# Editing a minibinder against a DUF5085 family protein

The target is a DUF5085 family protein from Carnobacterium maltaromaticum.

Target sequence: MKPIESAFVMNNLIKYEAEMLKKDWQKGFDRLNRITFDNGLYQNGPLFFSINDDESSDTANFVFYLPVCWKAELEENPTFSYQKKVAFEDTLSIRQAESLAGFPEAIQLLKETAEKEQVEISNDYYCVFTEVYGEMMIDVHVPILEESD

Starting binder: MKKERKADFSKALKEIIKRYEKTGGTKESFEEYYKEAQKAFKASGLTVKEKFKVLKKLALDFDGQNYHSFFYHIAKFLEAEKKKEEKKQ

Predicted structure:
């Protein structure tokens, strides 16, 4: 599997930031699903998160995102916020990373590719999770930082 | 014939995605394009497995605009069809 270059754009997002064990990532999605149900929000895309990769720790800073159909009004909620857009014109991407056993292996491949190609990348990796036909499809994107070449 | 139906299905979905991207994602525009996608899905004449293959291939043709949103909704149609097949067994 070879990484490709692509844009990454997601609109109308409910956002939840949390530090947690890397293995516990589903808890963030569970919490977003709970608030969606409790507030009658209508999901308009797959759940995704960004993870700031720090190989020295079992914990990570996550930002969990839930795409919704229109701007959400989150009255009196200090934990969740609305973000209009996440957009990167240029990312290194691995589509269908489930063939690599998941997002950690995809992140490693992206790092190796960036090093080999001498491309400067962000420390924030965007992992998109779509359940299709009983299987999880995983896409991983890392923003490319502008170079001075 | 099967190639033609897959191509027609793929073309229909691409057109629907592009139109939805132009609308900026209002509730009304979403409901309209959801109905169009559902109609294309039912009219395809393809099996659930064939539709899944088309969707995975189509995912590779888009650069991530509103694709993820639309692909998510099409995946929900596949889940519904899979449940119907499981109930028949």
């Amino acid at each position: 599997m070879k990484p490709i270059e692509s844009a990454f754009v997601m609109n109308n997002l409910i956002k939840y930031e949390a530090e947690m064990l890397k293995k516990d990532w589903q808890k963030g999605f569970d919490r977003l699903n709970r608030i969606t149900f409790d507030n009658g929000l209508y999901q308009n895309g797959p759940l995704f998160f960004s993870i700031n990769d720090d190989e020295s720790s079992d914990t990570a800073n996550f930002v969990f995102y839930l795409p919704v159909c229109w701007k959400a009004e989150l009255e009196e909620n200090p934990t969740f916020s609305y973000q209009k857009k996440v957009a990167f014109e240029d990312t290194l991407s691995i589509r269908q990373a489930e063939s690599l056993a998941g997002f950690p292996e995809a992140i490693q491949l992206l790092k190796e590719t960036a090093e080999k190609e001498q491309v400067e990348i962000s420390n924030d990796y965007y992992c998109v999770f779509t359940e299709v036909y009983g299987e999880m499809m995983i896409d991983v994107h890392v923003p490319i930082l502008e170079e001075s070449d | 014939m099967k190639k033609e139906r897959k191509a027609d299905f793929s073309k229909a979905l691409k057109e629907i995605i592009k139109r939805y991207e132009k609308t900026g994602g209002t509730k009304e525009s979403f409901e309209e394009y959801y109905k169009e996608a559902q109609k294309a899905f039912k009219a395809s004449g393809l099996t659930v497995k064939e539709k899944f293959k088309v969707l995975k291939k189509l995912a590779l043709d888009f650069d991530g605009q509103n694709y993820h949103s639309f692909f998510y909704h099409i995946a929900k149609f596949l889940e519904a069809e899979k449940k119907k097949e499981e109930k028949k067994q």

Every structure here is predicted, and every effect comes from comparing modelled interfaces, with nothing measured in the lab.

## 1. What does Y72L+E79N do?

Result: Predicted affinity decreases. In the starting binder, Y72 on helix 4 rests against target Q43, G45 and P46, while E79 only grazes target Y133. The mutant cannot be placed reliably, so its contacts are unknown. Leucine may cover the target's glycine-proline loop less well than a flat ring, though the two edits cannot be separated. The starting design remains the current lead.

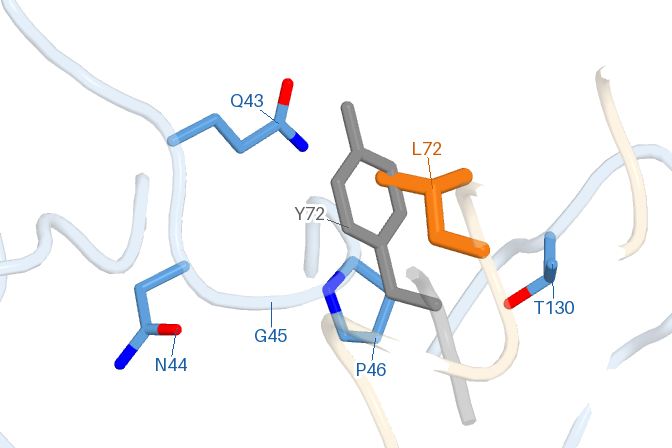
Y72L beside target Q43 to P46, with the old side chain in gray, the new one in orange and target residues in blue. Each close-up shows one of several predicted models, with close polar atoms joined by dashes; the text follows the consensus of the predictions, so the two can differ.

## 2. How does Y20W+Y72Q fare?

Result: The modelled interface deteriorates, and the pair is dropped. Y20 on binder helix 1 hydrogen bonds to target N44, and tryptophan lacks its hydroxyl. Glutamine at 72 takes the aromatic ring away from the same target loop. No trustworthy pose emerges, plausibly because both edits disturb the binder's hold on that loop.

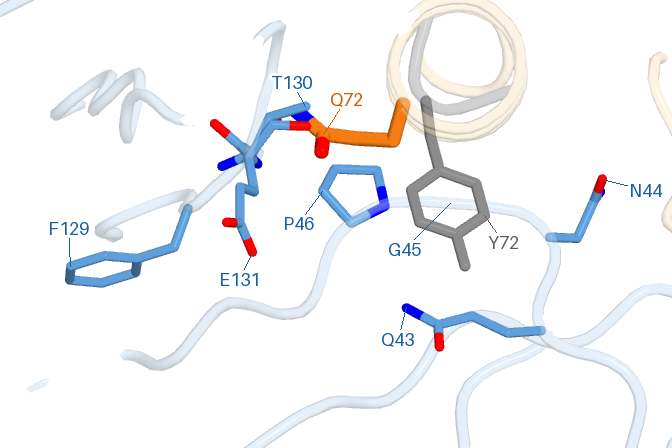
Y72Q laid onto the earlier design's pose, with target Q43 to P46 and F129 to E131.

## 3. What happens with K56A+D63S+Y67H+A75G?

Result: These edits are expected to hurt, so the current lead stands. Binder K56 on helix 3 packs against target Q96 and makes a backbone hydrogen bond to it, and A75 sits on target V132. D63 and Y67 make only faint contact. Trimming positions 56 and 75 could remove useful packing, but the mutant's placement is too uncertain to confirm that.

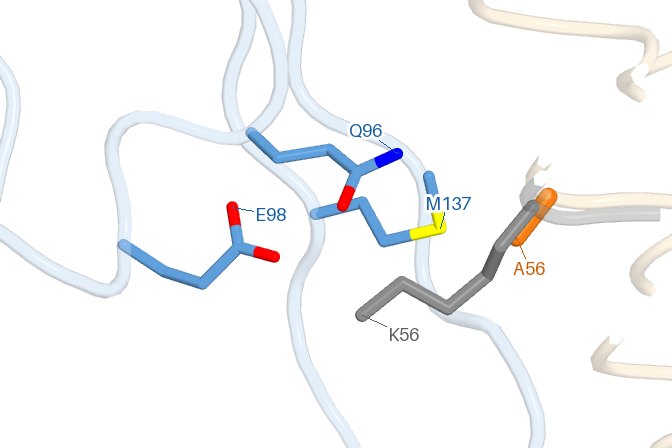
K56A laid onto the earlier design's pose, near target Q96, E98 and M137.

## 4. Does F30H+H73M make a difference?

Result: Predicted affinity is about the same, and neither edit is kept. On helix 2, F30 lies against target Y42, whereas H30 touches target C69 and hydrogen bonds to target N44. Meanwhile, M73 gives up the bond that H73 makes to N44. The gain and the loss may cancel.

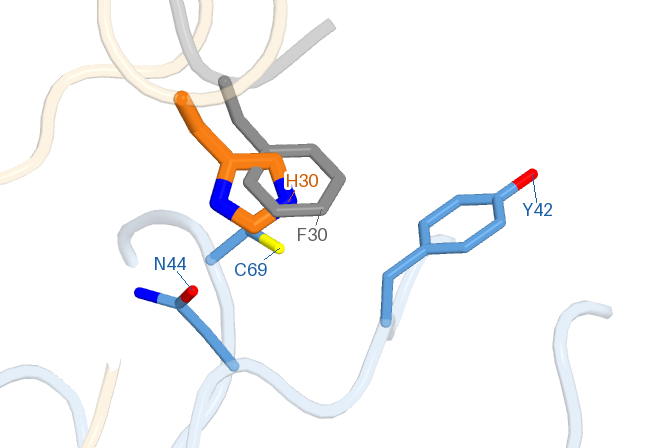
F30H with target Y42, N44 and C69.

## 5. What comes of H68Y+Y72W?

Result: Predicted affinity rises sharply, and this mutant becomes the current lead. Both edits are on helix 4. H68 packs among target M10, P46, V128 and D139. Y68 keeps those neighbors, reaches target F8 and adds hydrogen bonds to target D139 and H141. Tyrosine seems to suit this mixed site, offering a ring to its nonpolar residues and a hydroxyl to its polar ones.

W72 keeps the contacts with target Q43, G45 and P46 and extends to N44, as a broader ring might. Elsewhere, binder E79 engages target Y133 and G134, while binder K27 leaves target W70. The credit belongs to the pair of edits together.

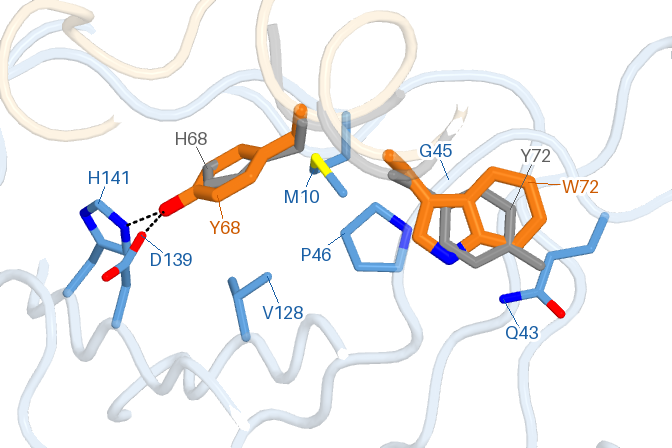
H68Y+Y72W among target M10, Q43, G45, P46, V128, D139 and H141.

## 6. How does K49W+W72F+L78I+E79L compare?

Result: The modelled interface deteriorates badly, and the edits are discarded. K49 and L78 barely meet the target in the current lead, but W72 covers the target's Q43 to P46 loop and E79 hydrogen bonds to the backbone of target Y133 and G134. The smaller ring at 72 and the nonpolar side chain at 79 are both suspects, though there is no dependable pose to inspect.

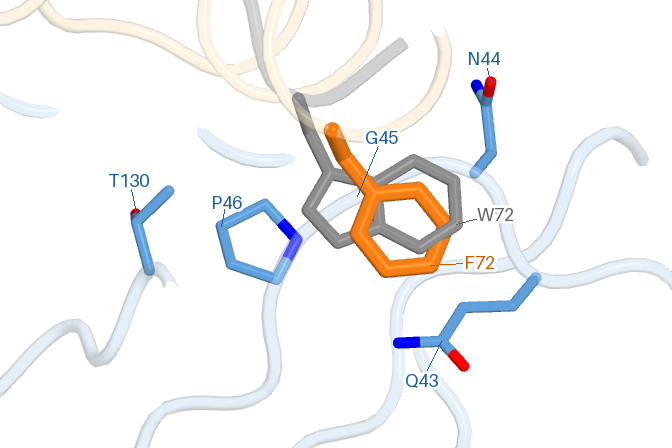
W72F beside target Q43 to P46 and T130.

## 7. What is the effect of L60Q+Y67F?

Result: The pair is computed to be strongly unfavorable and is not kept. L60 on helix 3 leans on target Q96, whereas Q60 finds no lasting partner. F67 packs against target R95, which Y67 only brushes. Lost packing at 60 is a plausible cause, although these small contact changes do not fully explain so large a drop.

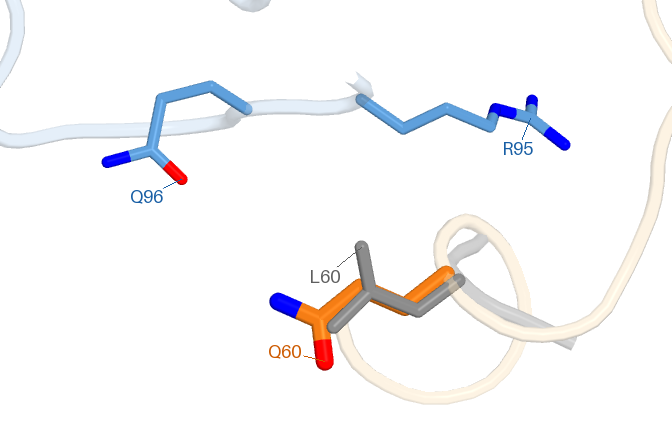
L60Q with target R95 and Q96.

## 8. What does D63G+K82G change?

Result: Predicted affinity falls, leaving the current lead in place. Binder loop residue D63 packs against target S6, and K82 on helix 4 both lies against target Y133 and bonds to its backbone. The glycines retain only glancing contacts, and binder E79 loses its bond to target G134. Missing side chains and extra backbone flexibility could both contribute.

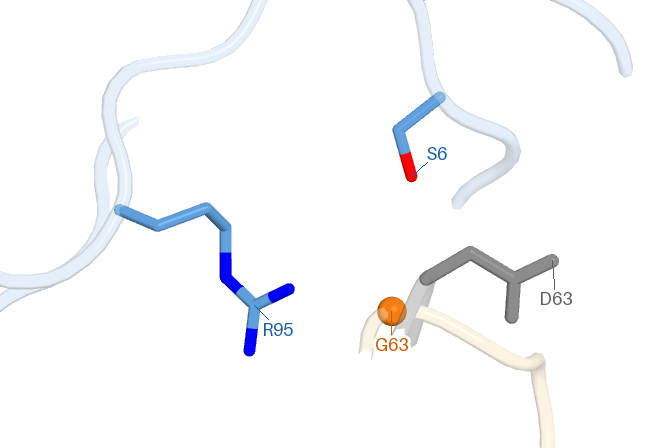
D63G with target S6 and R95.

## 9. Does F71L+L78I shift the prediction?

Result: The modelled interface holds roughly steady, and the current lead is retained. F71 rests on target T130 and M137, while L71 makes no consistent contact. In exchange, I78 packs against target V132 and Y133, where L78 hardly reaches V132. Packing gained at binder K27, K49 and L55 may also offset losses at E79 and a broken salt bridge between binder K56 and target E98.

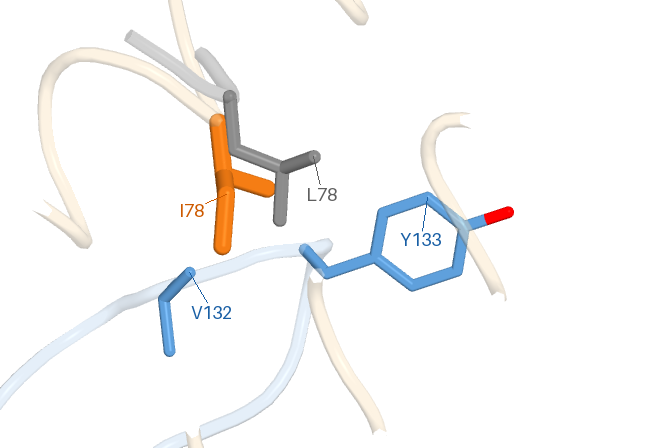
L78I with target V132 and Y133.

## 10. How does L60G+Y68H turn out?

Result: Predicted affinity decreases, so both edits are set aside. G60 loses most of the contact that leucine makes with target Q96. H68 keeps tyrosine's packing partners and a hydrogen bond to target H141, but lacks the bond to target D139, perhaps because it is shorter. Either loss could matter, as could contacts lost at binder K56, S69 and E79.

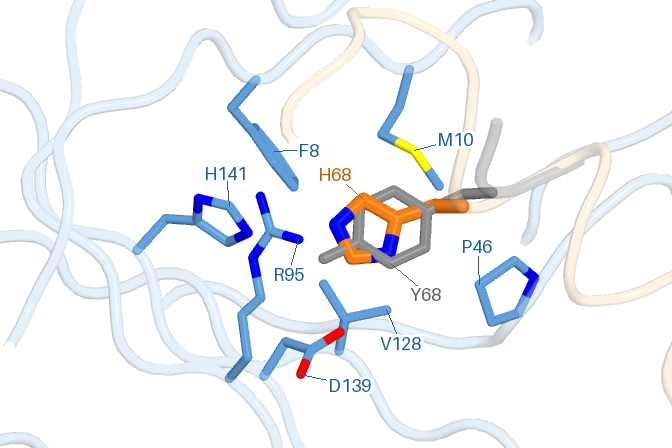
Y68H among target F8, M10, P46, V128, D139 and H141.

## 11. What about K49E+E79L?

Result: This pair is expected to hurt considerably and is dropped. The mutant has no reliable placement. Leucine's side chain cannot replace the hydrogen bonds from E79 to the backbone of target Y133 and G134, which may outweigh relieving E79's repulsion with target E131. Mutant 6 shares E79L, but it also alters K49, which skims target Y133, so the blame remains uncertain.

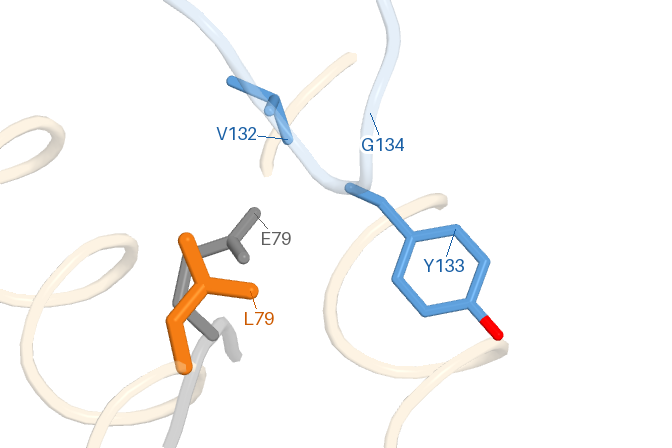
E79L beside target V132, Y133 and G134.

## 12. What does V48A+Q65P+S69H+E79N bring?

Result: The modelled interface improves, making this the current lead. N79 keeps a hydrogen bond to the backbone of target Y133 and removes the negative charge near target E131, though it gives up packing on Y133 and the bond to G134. P65 packs against target V9, which Q65 only grazes, and may stiffen the binder's loop.

A48 still touches target Y133, and H69 bonds to target N44 as serine does. Binder K56 loses its salt bridge. No single edit can claim the gain, but E79N is evidently tolerated here, which hints that Y72L is the trouble in mutant 1.

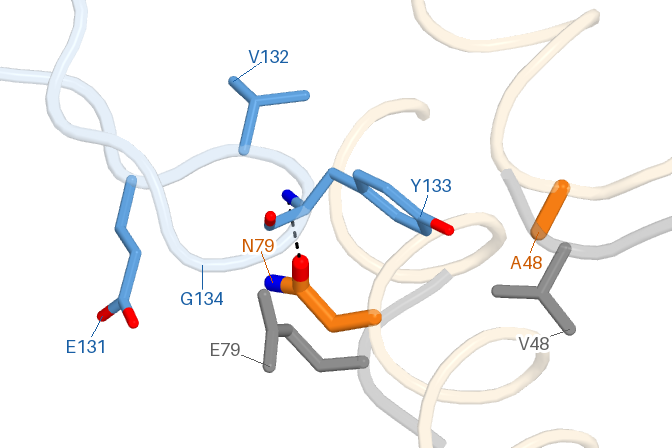
E79N+V48A with target E131 to G134.

## 13. Where does K56V+F71L+H73R+L78W land?

Result: Predicted affinity falls steeply, and the current lead stays. V56 moves its backbone hydrogen bond from target Q96 to R95, while binder A59 and F62 lose their backbone bonds to R95 and L60 leaves Q96. L71 gives up most of the packing that F71 has on target T130, V132 and M137. R73 still bonds to target N44 and W78 reaches target Y133, apparently too little to compensate.

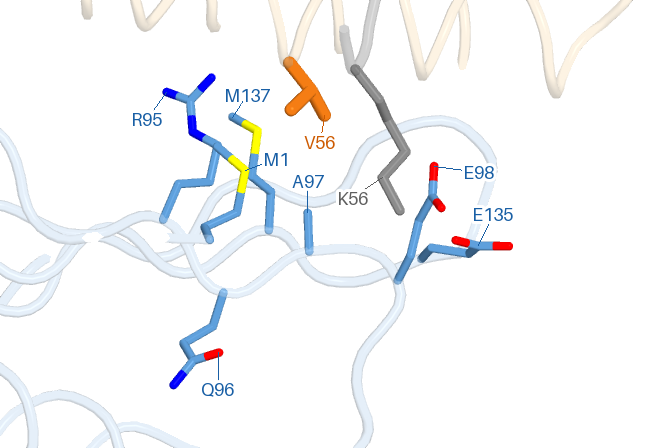
K56V near target R95 to E98, E135 and M137.

## 14. What follows from A59T+Y68F+F71R+L78Y?

Result: The combination is computed to be highly unfavorable and is rejected. F68 occupies tyrosine's site but, lacking a hydroxyl, bonds to neither target D139 nor H141. R71 forms a salt bridge with D139, yet brings positive charge close to target R95. T59 loses the backbone bond to R95, while Y78 gains packing on target Y133. The lost hydrogen bonds and the repulsion probably outweigh the new contacts.

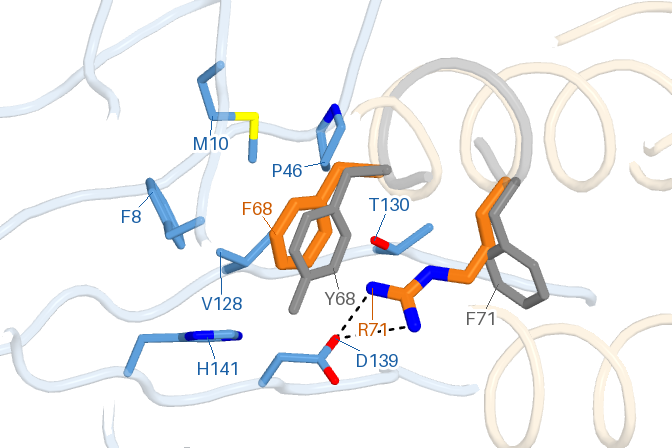
Y68F+F71R among target F8, M10, P46, V128, T130, D139 and H141.

## 15. How does A59G+F62L fare?

Result: Predicted affinity increases, and the mutant takes over as the current lead. Position 59 on helix 3 and position 62 in the following loop both make backbone hydrogen bonds to target R95, before and after the edits. The contacts therefore do not explain the gain. One possibility is that smaller side chains let this stretch settle more comfortably.

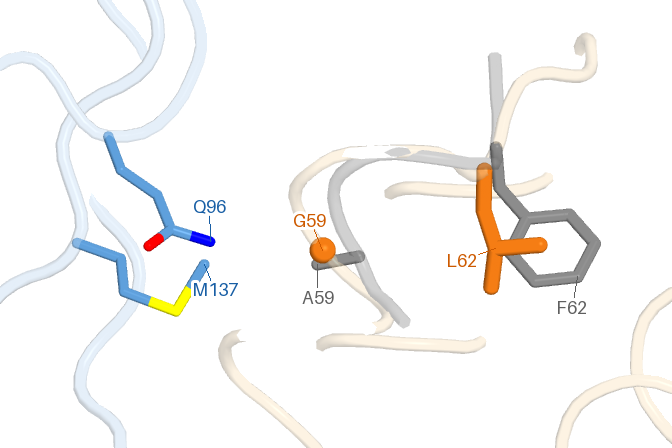
A59G+F62L with target Q96 and M137.

## 16. What does L60G+K88A do?

Result: The modelled interface deteriorates, and the edits are not carried forward. Position 88, near the binder's end, has no stable target contact in either form, which points toward L60G. Glycine trades packing on target Q96 for slight contact with I4, R95 and Q96. Together with mutants 7 and 10, this suggests that leucine's nonpolar bulk is useful here.

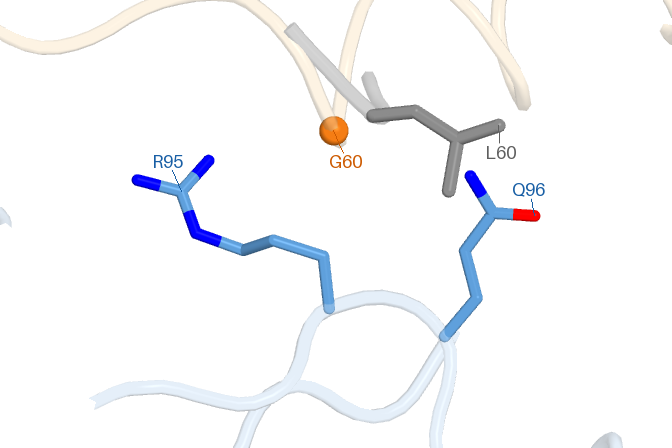
L60G with target R95 and Q96.

## 17. What happens with G25L+D61E?

Result: Predicted affinity is essentially unchanged, so the current lead remains. Neither G25, in a binder loop, nor D61, on helix 3, steadily touches the target, and their replacements only brush target N44 and R95, respectively. Binder F71 gains contact with target V132 while P65 loses target V9. Both edited positions seem peripheral.

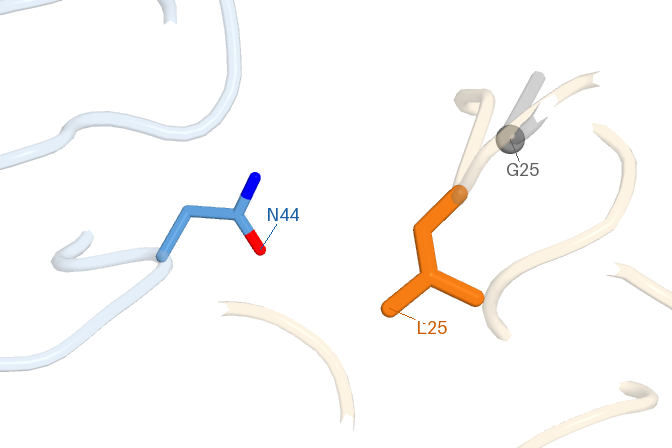
G25L near target N44, with the old binder laid onto the new pose.

## What this target wants from a binder

The best design overall is mutant 15, which carries V48A+A59G+F62L+Q65P+H68Y+S69H+Y72W+E79N. Its interface is confidently modelled, and its predicted affinity is far above that of the start.

Final binder: MKKERKADFSKALKEIIKRYEKTGGTKESFEEYYKEAQKAFKASGLTAKEKFKVLKKLGLDLDGPNYYHFFWHIAKFLNAEKKKEEKKQ

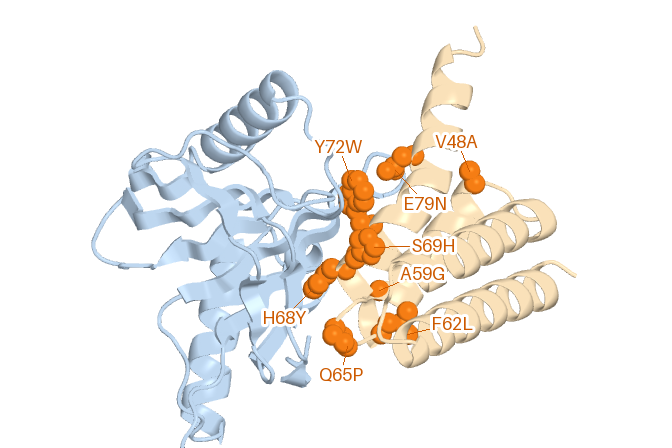
The final complex, with the target in pale blue, the binder in pale orange and side chains that differ from the start as orange spheres.

The predictions favor an aromatic face on binder helix 4. Tyrosine at 68 packs among target F8, M10, P46 and V128 while bonding to D139 and H141. Tryptophan at 72 covers the target's Q43 to P46 loop, where polar side chains at binder 69 and 73 bond to N44. Phenylalanine at 71 lies on target T130 and M137, though leucine is tolerated alongside L78I.

Around that face, the models favor backbone hydrogen bonds from binder 56, 59 and 62 to target R95 and Q96, with glycine at 59 and leucine at 60 and 62. Binder A48, F52, L78 and K82 gather around target Y133, and a polar side chain at 79 bonds to its backbone.

The predictions disfavor mutants that shrink residue 72, remove the hydroxyl at 68, swap L60 for glycine or glutamine, put arginine at 71 or leucine at 79, or strip 63 and 82 to glycine. Since every mutant combines edits, each of these preferences is an inference from the pattern.